# A nanobody against a cyanobacterial biotin ligase

The target is biotin--[biotin carboxyl-carrier protein] ligase from Cyanobacteriota.

Target sequence: MPLDPFSSAGFGSSCLPSWLRWVESCSSTNTWAMQRDNLHHGEVVFTRQQTAGRGQHGRTWYAPPGVLTASFVLDRLHSSQLPGLSLTAGLAVIYAVQDLLPNLSSKLWLKWSNDVLIEERKLAGILCEAASRGSHTRVVVGIGLNRCADFTQAGLDPDLVNNAVSLYQVSESVPEELALLERLRHYLLQVSDVCQRDGIAALIPQLRDRDFLYSRPVTIELAGEQISGQAIGIDTCGRLLVQLQAEVKALVSGRVVWWGDKRVSSVAD

Starting nanobody, numbered sequentially along the chain: QVQLQESGGGLVQAGGSLRLSCAASGSSLANRDVTWYRQAPGKQREWVATMIYLLDDRYASSVEGRFTLSRDNAKNTVYLQMNSLKPEDTAVYYCNLILRGRSYWGQGTQVTVSS

Predicted structure:
């Protein structure tokens, strides 16, 4: 009988790090973390059974078996420091995966506003939520990371089959759940410290270097409207800059519903 | 044109030291992550260390405590100081830069550690 390093048969509670809150099942790790006063900065809520996962803009996050599902408590940020947090969390995901699977480093991208890709397919989704808790702000970064879910199975939603990828599909070695959680926690704490001290602007160069949409035509859906133009980067506040015919729009939020190939410039960059 | 050039390799006895340089032209290394890899004959390329701007530098377990990253922005150069070298450190060392959606590599510098 194979051992699962996170199963209760293979690990007792004394085997888990002090920062990890194992939850057998919950509707959402973000909801669970938002509702508990006894969680502190740097603690992680993890489950293998999330029954009502949430994505951005009220969408459902589909988390089949093999998707790593966790929420990270980052209670040292002020509410004014939350714009762009999903992008900096995405950078933390890239660094965590890169530490464990360094050969993927050149294939990992950020897709504004909250996705991490391997090449053109979604590896992870991020949902940041915050609420006032008396004198401080509870900040929760929810991450669904496709560790070993099999998106090639017959009968799955075609969008998932075509647009998602697991580490299992691109690497001979799949990192263990605890190793991923520890690396994610490590980098989320570090980017949180930078954001608290210096703001998101300090990480904009790294965000821009990993920007999947840069130089691509895009269509963004926002509030029932579609905006089409060329993505020309991310500003110092984490907004997506879209060049239209006569103006540049800076988008705080929205859903990328389409992108094209990068435009080839006939002049120097 | 972004280009990377590694230098500072050579032949050294076990226990010795070398300092590798990764110099860039066509773009600044300031405020950028820079990664070192190495490849021994007949083996796959392996990660050595990453200088992460504003975050902690990272080292492979095989080199941690012996190798140290630093940078000199005036020379647009990142350094890998390699101390207490072992024969298993023998490899071609490469630096890598990811910049605006592209990956740039140098041609590499040979490090040979004799017993």
């Amino acid at each position: 009988m194979p051992l699962d390093p996170f199963s209760s048969a293979g690990f007792g509670s004394s085997c888990l790090p002090s920062w990890l809150r194992w939850v057998e099942s919950c509707s959402s790790t973000n909801t669970w973390a938002m509702q508990r006063d006894n969680l502190h900065h740097g603690e992680v809520v993890f489950t293998r059974q999330q029954t009502a996962g949430r994505g951005q803009h009220g969408r459902t996050w589909y988390a089949p078996p093999g998707v790593l599902t966790a929420s990270f408590v980052l209670d040292r940020l002020h509410s004014s420091q939350l714009p762009g947090l999903s992008l900096t969390a995405g950078l933390a995901v890239i660094y965590a995966v890169q530490d464990l699977l360094p050969n993927l480093s050149s294939k990992l991208w950020l897709k504004w506003s909250n996705d991490v890709l391997i090449e053109e397919r979604k590896l992870a989704g991020i949902l940041c939520e915050a609420a006032s808790r008396g004198s401080h702000t509870r900040v929760v970064v929810g991450i669904g990371l496709n560790r070993c879910a099999d998106f090639t199975q017959a009968g799955l939603d075609p969008d998932l089959v075509n647009n998602a990828v697991s580490l299992y599909q691109v690497s001979e070695s799949v990192p263990e759940e605890l190793a991923l959680l520890e690396r994610l926690r490590h980098y989320l704490l570090q980017v949180s410290d930078v954001c608290q001290r210096d703001g998101i602007a300090a990480l904009i160069p790294q965000l821009r270097d990993r920007d999947f949409l840069y130089s691509r035509p895009v269509t963004i859906e926002l509030a029932g409207e579609q905006i089409s133009g060329q993505a020309i980067g991310i500003d110092t506040c984490g907004r997506l800059l879209v060049q239209l015919q006569a103006e540049v729009k800076a988008l705080v939020s929205g859903r990328v519903v389409w992108w094209g190939d990068k435009r080839v410039s006939s002049v120097a960059d | 044109q972004v280009q990377l050039q590694e230098s500072g390799g050579g032949l050294v006895q076990a226990g010795g030291s070398l300092r590798l340089s990764c110099a860039a032209s066509g773009s600044s290394l300031a405020n950028r992550d820079v990664t070192w890899y190495r490849q021994a004959p007949g083996k796959q390329r392996e990660w050595v260390a990453t200088m992460i701007y504003l975050l902690d530098d990272r080292y492979a377990s095989s080199v941690e405590g012996r190798f140290t990253l630093s940078r000199d922005n005036a020379k647009n150069t990142v350094y890998l100081q390699m101390n207490s070298l072992k024969p298993e450190d023998t490899a071609v060392y490469y630096c890598n830069l990811i910049l605006r959606g592209r990956s740039y590599w140098g041609q590499g510098t040979q490090v040979t550690v004799s017993s």

All structures and binding changes described here are computational predictions rather than experimental observations.

## CDR2 and CDR3 side chains

With R58V in place in CDR2, predicted binding stays level. In the parent, the binder's Arg58 forms a salt bridge with target Asp99 and rests against target Tyr187, but it also lies near the positive charge of target Arg183. Valine only grazes Asp99 and Tyr187, while elsewhere the backbone of binder Gly101 gains a hydrogen bond to target Lys262. Losing an attraction and a repulsion together may roughly balance out. The parent keeps Arg58.

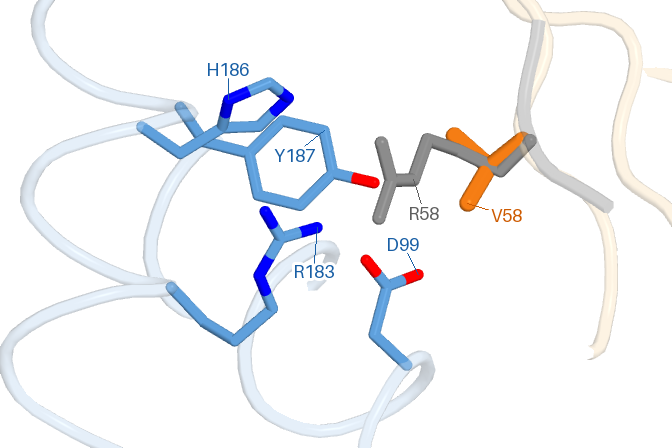
R58V beside target Asp99, Arg183, His186 and Tyr187, with the old side chain in gray, the new one in orange and target residues in blue. Dashes in these pictures mark polar contacts in a single prediction; the text follows the consensus of the predictions, so the two can differ.

In the next round, G101D in CDR3 keeps modelled affinity essentially unchanged. The binder's Gly101 makes a backbone-to-backbone hydrogen bond with target Asp209. Aspartate gives up that bond and merely brushes target Lys262, without forming a salt bridge. The bond appears dispensable in this setting, but nothing is gained, and glycine stays.

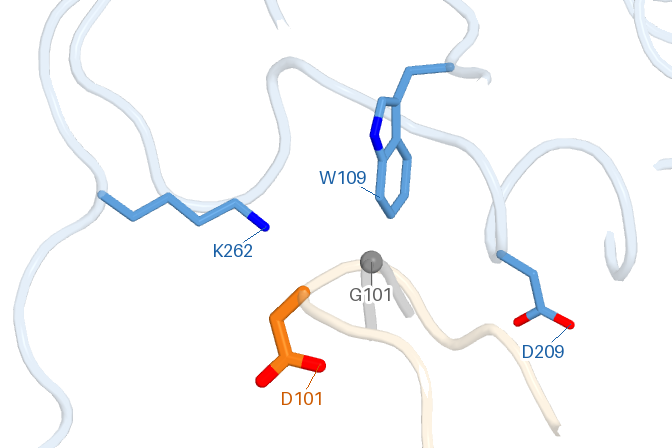
G101D with target Trp109, Asp209 and Lys262.

Y53L, in CDR2, leaves the nanobody an about equally good binder by prediction. Binder Tyr53 lies against target Gln206 and hydrogen-bonds to it through the backbone. Leucine preserves the packing but not the bond, and binder Asp33 stops packing against target Tyr95. An aromatic ring seems unnecessary here, since an aliphatic side chain also covers Gln206. The edit is not carried forward.

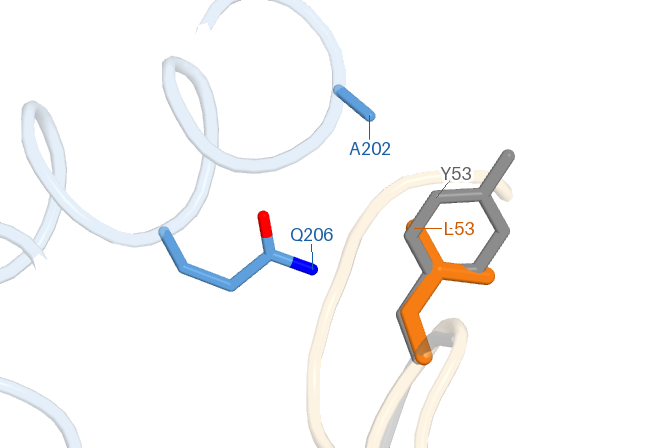
Y53L with target Ala202 and Gln206.

## Where CDR1 and CDR3 meet the target

The variant pairing D33I in CDR1 with G101L in CDR3 loses a great deal of predicted binding strength against the parent. In the parent, binder Asp33 hydrogen-bonds to and packs against target Tyr95, and Gly101 pairs with the backbone of target Asp209. The variant cannot be placed on the target with confidence, so its contacts are unknown. Isoleucine cannot accept a side-chain hydrogen bond, and leucine may crowd a tight spot, although aspartate is tolerated at 101. The loss cannot be assigned to either edit alone, and both are dropped.

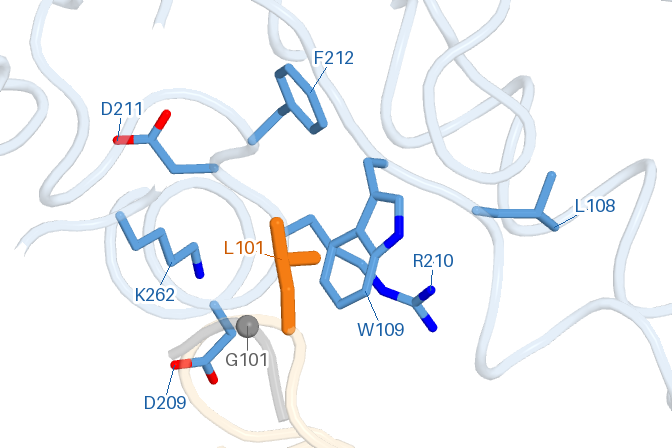
G101L, with the variant laid onto the parent's pose, among target Trp109, Asp209, Arg210, Asp211 and Lys262.

Predicted affinity for the D33E variant stays about the same. The longer acidic side chain leaves target Tyr95 and instead forms a hydrogen bond with target Gln98 and a salt bridge with target Arg210. Binder Ile98 also shifts its packing from target Ser106 to Asp209. A carboxylate at this CDR1 position evidently has a choice of polar partners, and the exchange looks even. Asp33 remains.

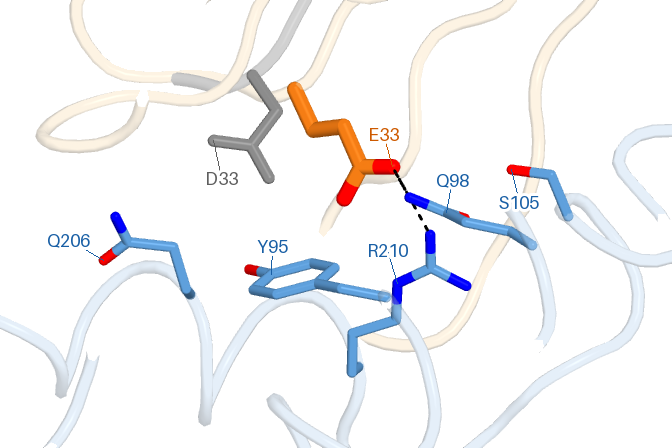
D33E with target Tyr95, Gln98, Ser105, Gln206 and Arg210.

With L99V in CDR3, computed binding rises. The binder's residue 99 makes only glancing contact with target Asp209, whether it is leucine or valine, so its own contacts do not explain the gain. Its neighbors do change: Ile98 moves from target Ser106 onto Asp209, and the Gly101 backbone gains a hydrogen bond to target Lys262. The smaller residue may let the loop settle differently, but each of these shifts also appears in an earlier round without benefit. L99V becomes part of the parent.

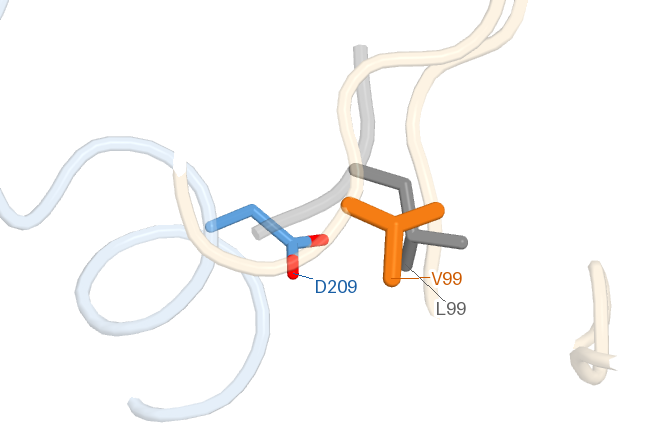
L99V next to target Asp209.

## The helical face around target Tyr95 and Tyr187

I52R, in CDR2, raises the modelled affinity. Binder Ile52 offers only nonpolar packing against target Tyr95 and Tyr187. Arginine still lies against Tyr95, but it also hydrogen-bonds to target Gln98 and Tyr187 and forms a salt bridge with target Asp99. Nearby, binder Asp56 picks up a hydrogen bond to target His186. Arginine probably suits this mixed surface because its hydrocarbon stem can cover an aromatic ring while its charged tip reaches the acid. The parent now carries L99V and I52R.

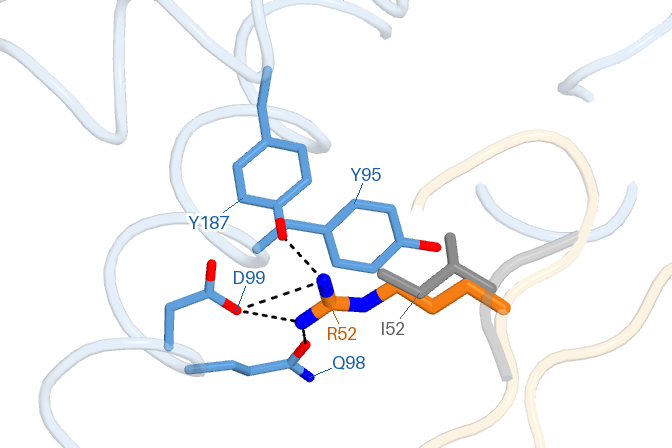
I52R with target Tyr95, Gln98, Asp99 and Tyr187.

D56M, also in CDR2, leaves the design about as strong a predicted binder as the parent. The binder's Asp56 hydrogen-bonds to target His186 and Gln190, whereas methionine finds no lasting partner. Elsewhere, framework Trp47 gains a backbone hydrogen bond to target Asn103 and Ile98 meets target Arg210, while Asp33 loses its bond to target Tyr95 and Leu54 and Arg58 lose some packing. The bonds from Asp56 may be worth little, as is common where water competes, or these shifts may offset their loss. The edit is set aside.

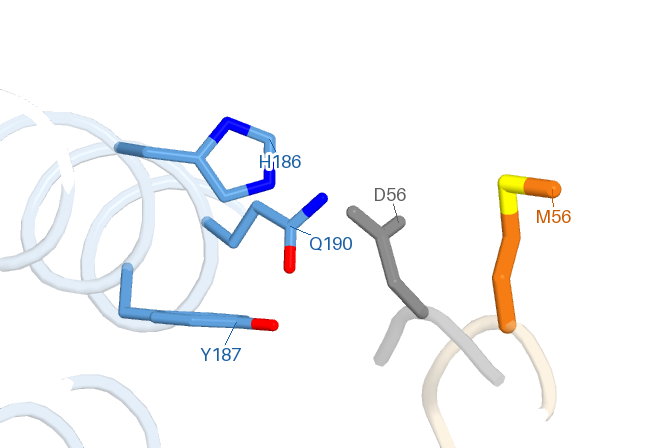
D56M with target His186, Tyr187 and Gln190.

## CDR1 beside target Asp209

The interaction modelled for the R32L variant is far weaker than the parent's. Binder Arg32 lies along target Asp209 and forms a salt bridge with it. Leucine, shorter and uncharged, hardly reaches Asp209 or target Gln206. A new hydrogen bond from framework Tyr37 to the backbone of target Pro102 does not make up the difference, nor does renewed packing of Ile98 on target Ser106. Because this is a single edit, it suggests that the Arg32–Asp209 pair is a main anchor. Arg32 is retained.

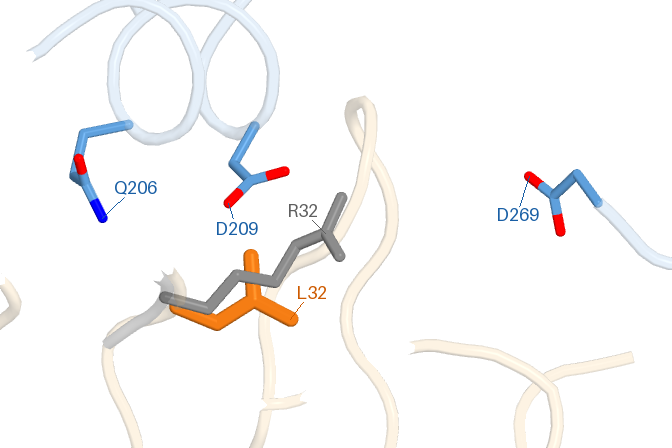
R32L with target Gln206, Asp209 and Asp269.

## CDR2 along the target helices

Predicted affinity for the R52T variant goes down. Threonine keeps the packing against target Tyr95, but the salt bridge to target Asp99 and the hydrogen bonds to target Gln98 and Tyr187 disappear. Binder Asp56 also loses its bond to target His186. Together with the result for isoleucine, this suggests that covering Tyr95 is only part of the job and that arginine's reach and charge supply the rest. The parent keeps Arg52.

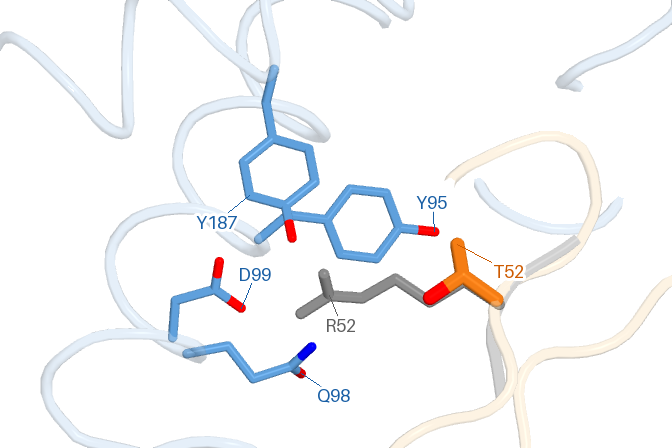
R52T with target Tyr95, Gln98, Asp99 and Tyr187.

With L55F and D56E introduced together in CDR2, predicted binding rises. Binder Leu55 sits against target Tyr95, Gln190 and Val191. Phenylalanine keeps Tyr95 and Gln190 and trades Val191 for Tyr187, so that its ring touches both tyrosines. Glu56 has no persistent target contact, giving up the bonds to His186 and Gln190.

The surrounding binder residues adjust as well. Trp47 gains a backbone bond to target Asn103, Leu54 replaces Tyr53 against target Gln206, and Ile98 meets target Arg210, while Asn31 leaves target Pro205 and Arg52 loses its bond to target Gln98. Aromatic packing is a plausible source of the gain, but neither edit is tested alone. Both join the parent.

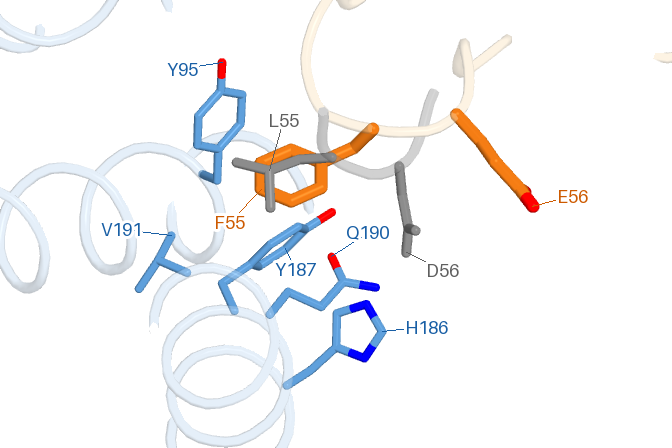
L55F and D56E with target Tyr95, His186, Tyr187, Gln190 and Val191.

## The edges of the interface and the CDR2 patch

V99Q in CDR3 keeps the computed affinity about where it is. Like valine, the binder's new glutamine only skims target Asp209, and it also brushes target Asp269. Binder Arg100 loses its backbone hydrogen bond to Asp209 but escapes a close approach to the like-charged target Arg208, and Leu54 slips off target Leu203. Since glutamine does as well as valine, the earlier gain over leucine is unlikely to come from small size or branching alone. Val99 stays.

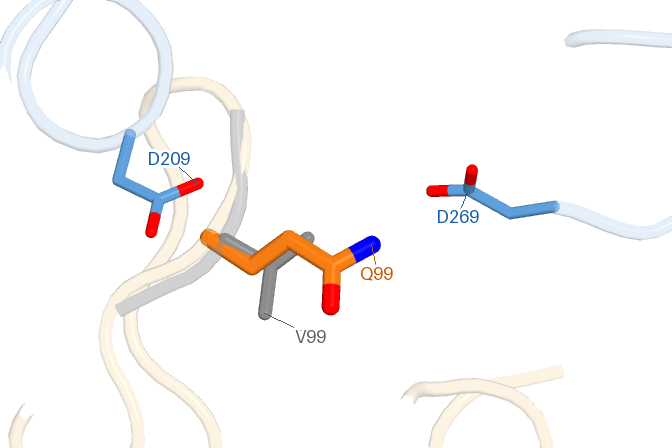
V99Q with target Asp209 and Asp269.

S28T in CDR1 together with F55Y in CDR2 leaves an equally good predicted binder. Neither serine nor threonine at binder position 28 holds a contact with the target. Tyr55 packs against the same target residues as phenylalanine, namely Tyr95, Tyr187 and Gln190, and its hydroxyl adds no hydrogen bond. Binder Asp33 and Arg52 lose contacts with Tyr95, and Leu54 loses target Leu203. Either aromatic ring appears to fit this patch, and neither edit is adopted.

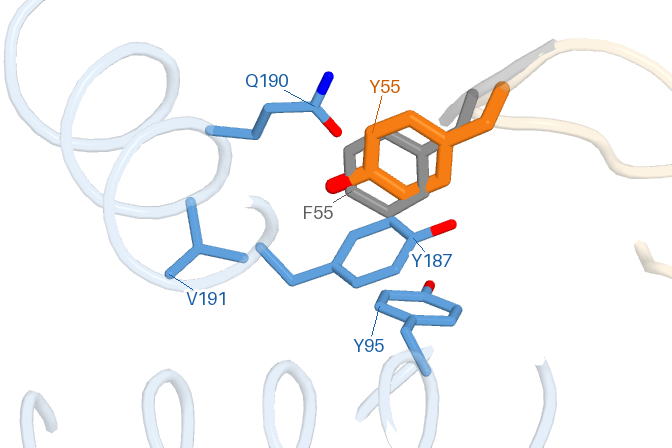
F55Y with target Tyr95, Tyr187, Gln190 and Val191.

The modelled interaction of the S103N variant keeps the strength of the parent's. At this CDR3 position, the binder's serine lies just within reach of target Ser106 and Trp109. Asparagine packs against Ser106 and hydrogen-bonds to its backbone. The added contact brings no clear benefit, perhaps because the amide trades a bond to water for a bond to the target loop. The parent is unchanged.

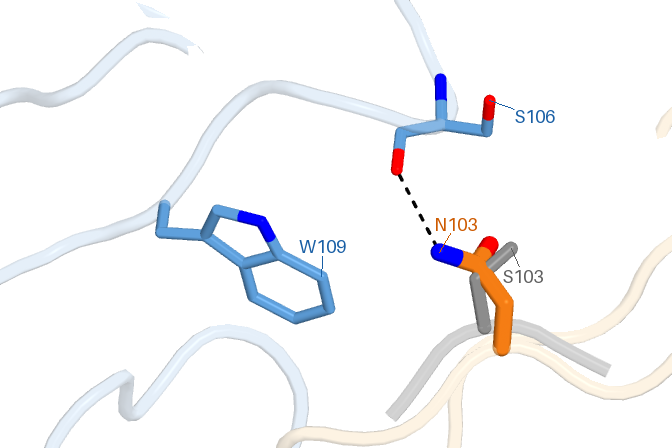
S103N with target Ser106 and Trp109.

Predicted affinity goes down for the variant combining R52Q and F55M in CDR2. Binder Gln52 retains the packing on target Tyr95 and the hydrogen bond to target Tyr187, but it cannot form the salt bridge with target Asp99. Met55 contacts target Tyr95, Gln190 and Val191, as leucine did, and no longer touches Tyr187. Binder Trp47 loses its bond to target Asn103, and Leu54 moves from target Leu203 and Gln206 to Ala202 as Tyr53 returns to Gln206. The decline fits a preference for charge at 52 and a ring at 55, though the two effects cannot be separated. Neither edit is kept.

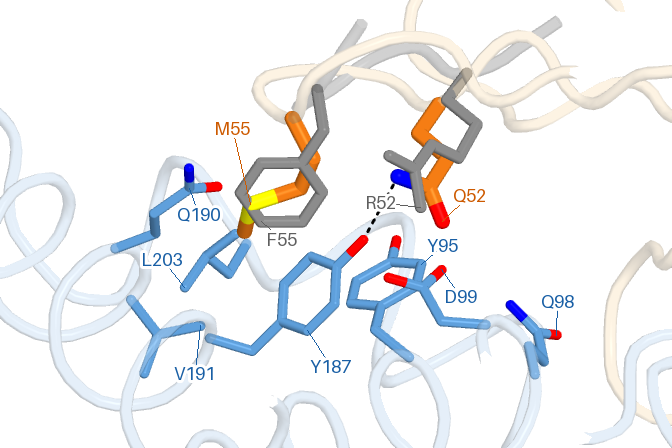
R52Q and F55M with target Tyr95, Gln98, Asp99, Tyr187, Gln190, Val191 and Leu203.

## The resulting design

The best design carries I52R, L55F, D56E and L99V. It is predicted to bind far more strongly than the starting nanobody, and its interface is modelled with confidence.

Final sequence: QVQLQESGGGLVQAGGSLRLSCAASGSSLANRDVTWYRQAPGKQREWVATMRYLFEDRYASSVEGRFTLSRDNAKNTVYLQMNSLKPEDTAVYYCNLIVRGRSYWGQGTQVTVSS

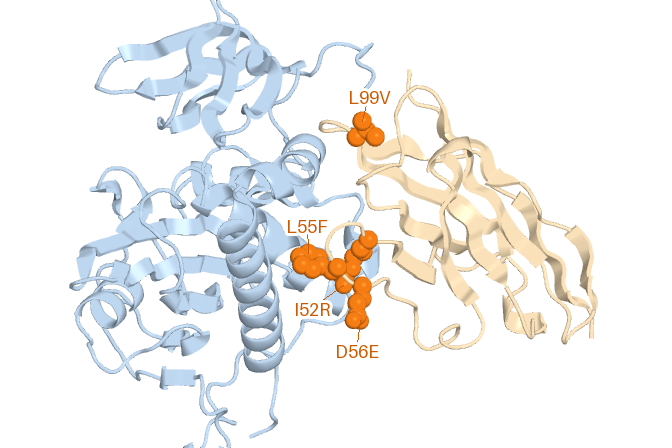
The whole final complex, with the target in pale blue, the binder in pale orange and the side chains that differ from the start as orange spheres.

## What the target wants from a binder

The predictions favor long, positively charged side chains facing two acidic residues on the target's helices: binder Arg32 against target Asp209, and binder Arg52 against target Asp99. At position 55 they appear to favor an aromatic ring that spans target Tyr95, Tyr187 and Gln190, although the evidence comes only from paired edits. In CDR3, valine or glutamine at 99 is preferred to leucine, for reasons the contacts leave unclear. Binder Trp47, Leu54, Ile98 and Arg100 also contact the target, but their requirements are untested.

Position 33 accepts either acidic residue, and the substitutions tried singly at 53, 56, 58, 101 and 103 change predicted affinity little, even when they add or remove a polar contact. The changes to avoid are replacing Arg32 or Arg52 with a shorter, uncharged residue, and placing bulky hydrophobic residues at 33 and 101 together.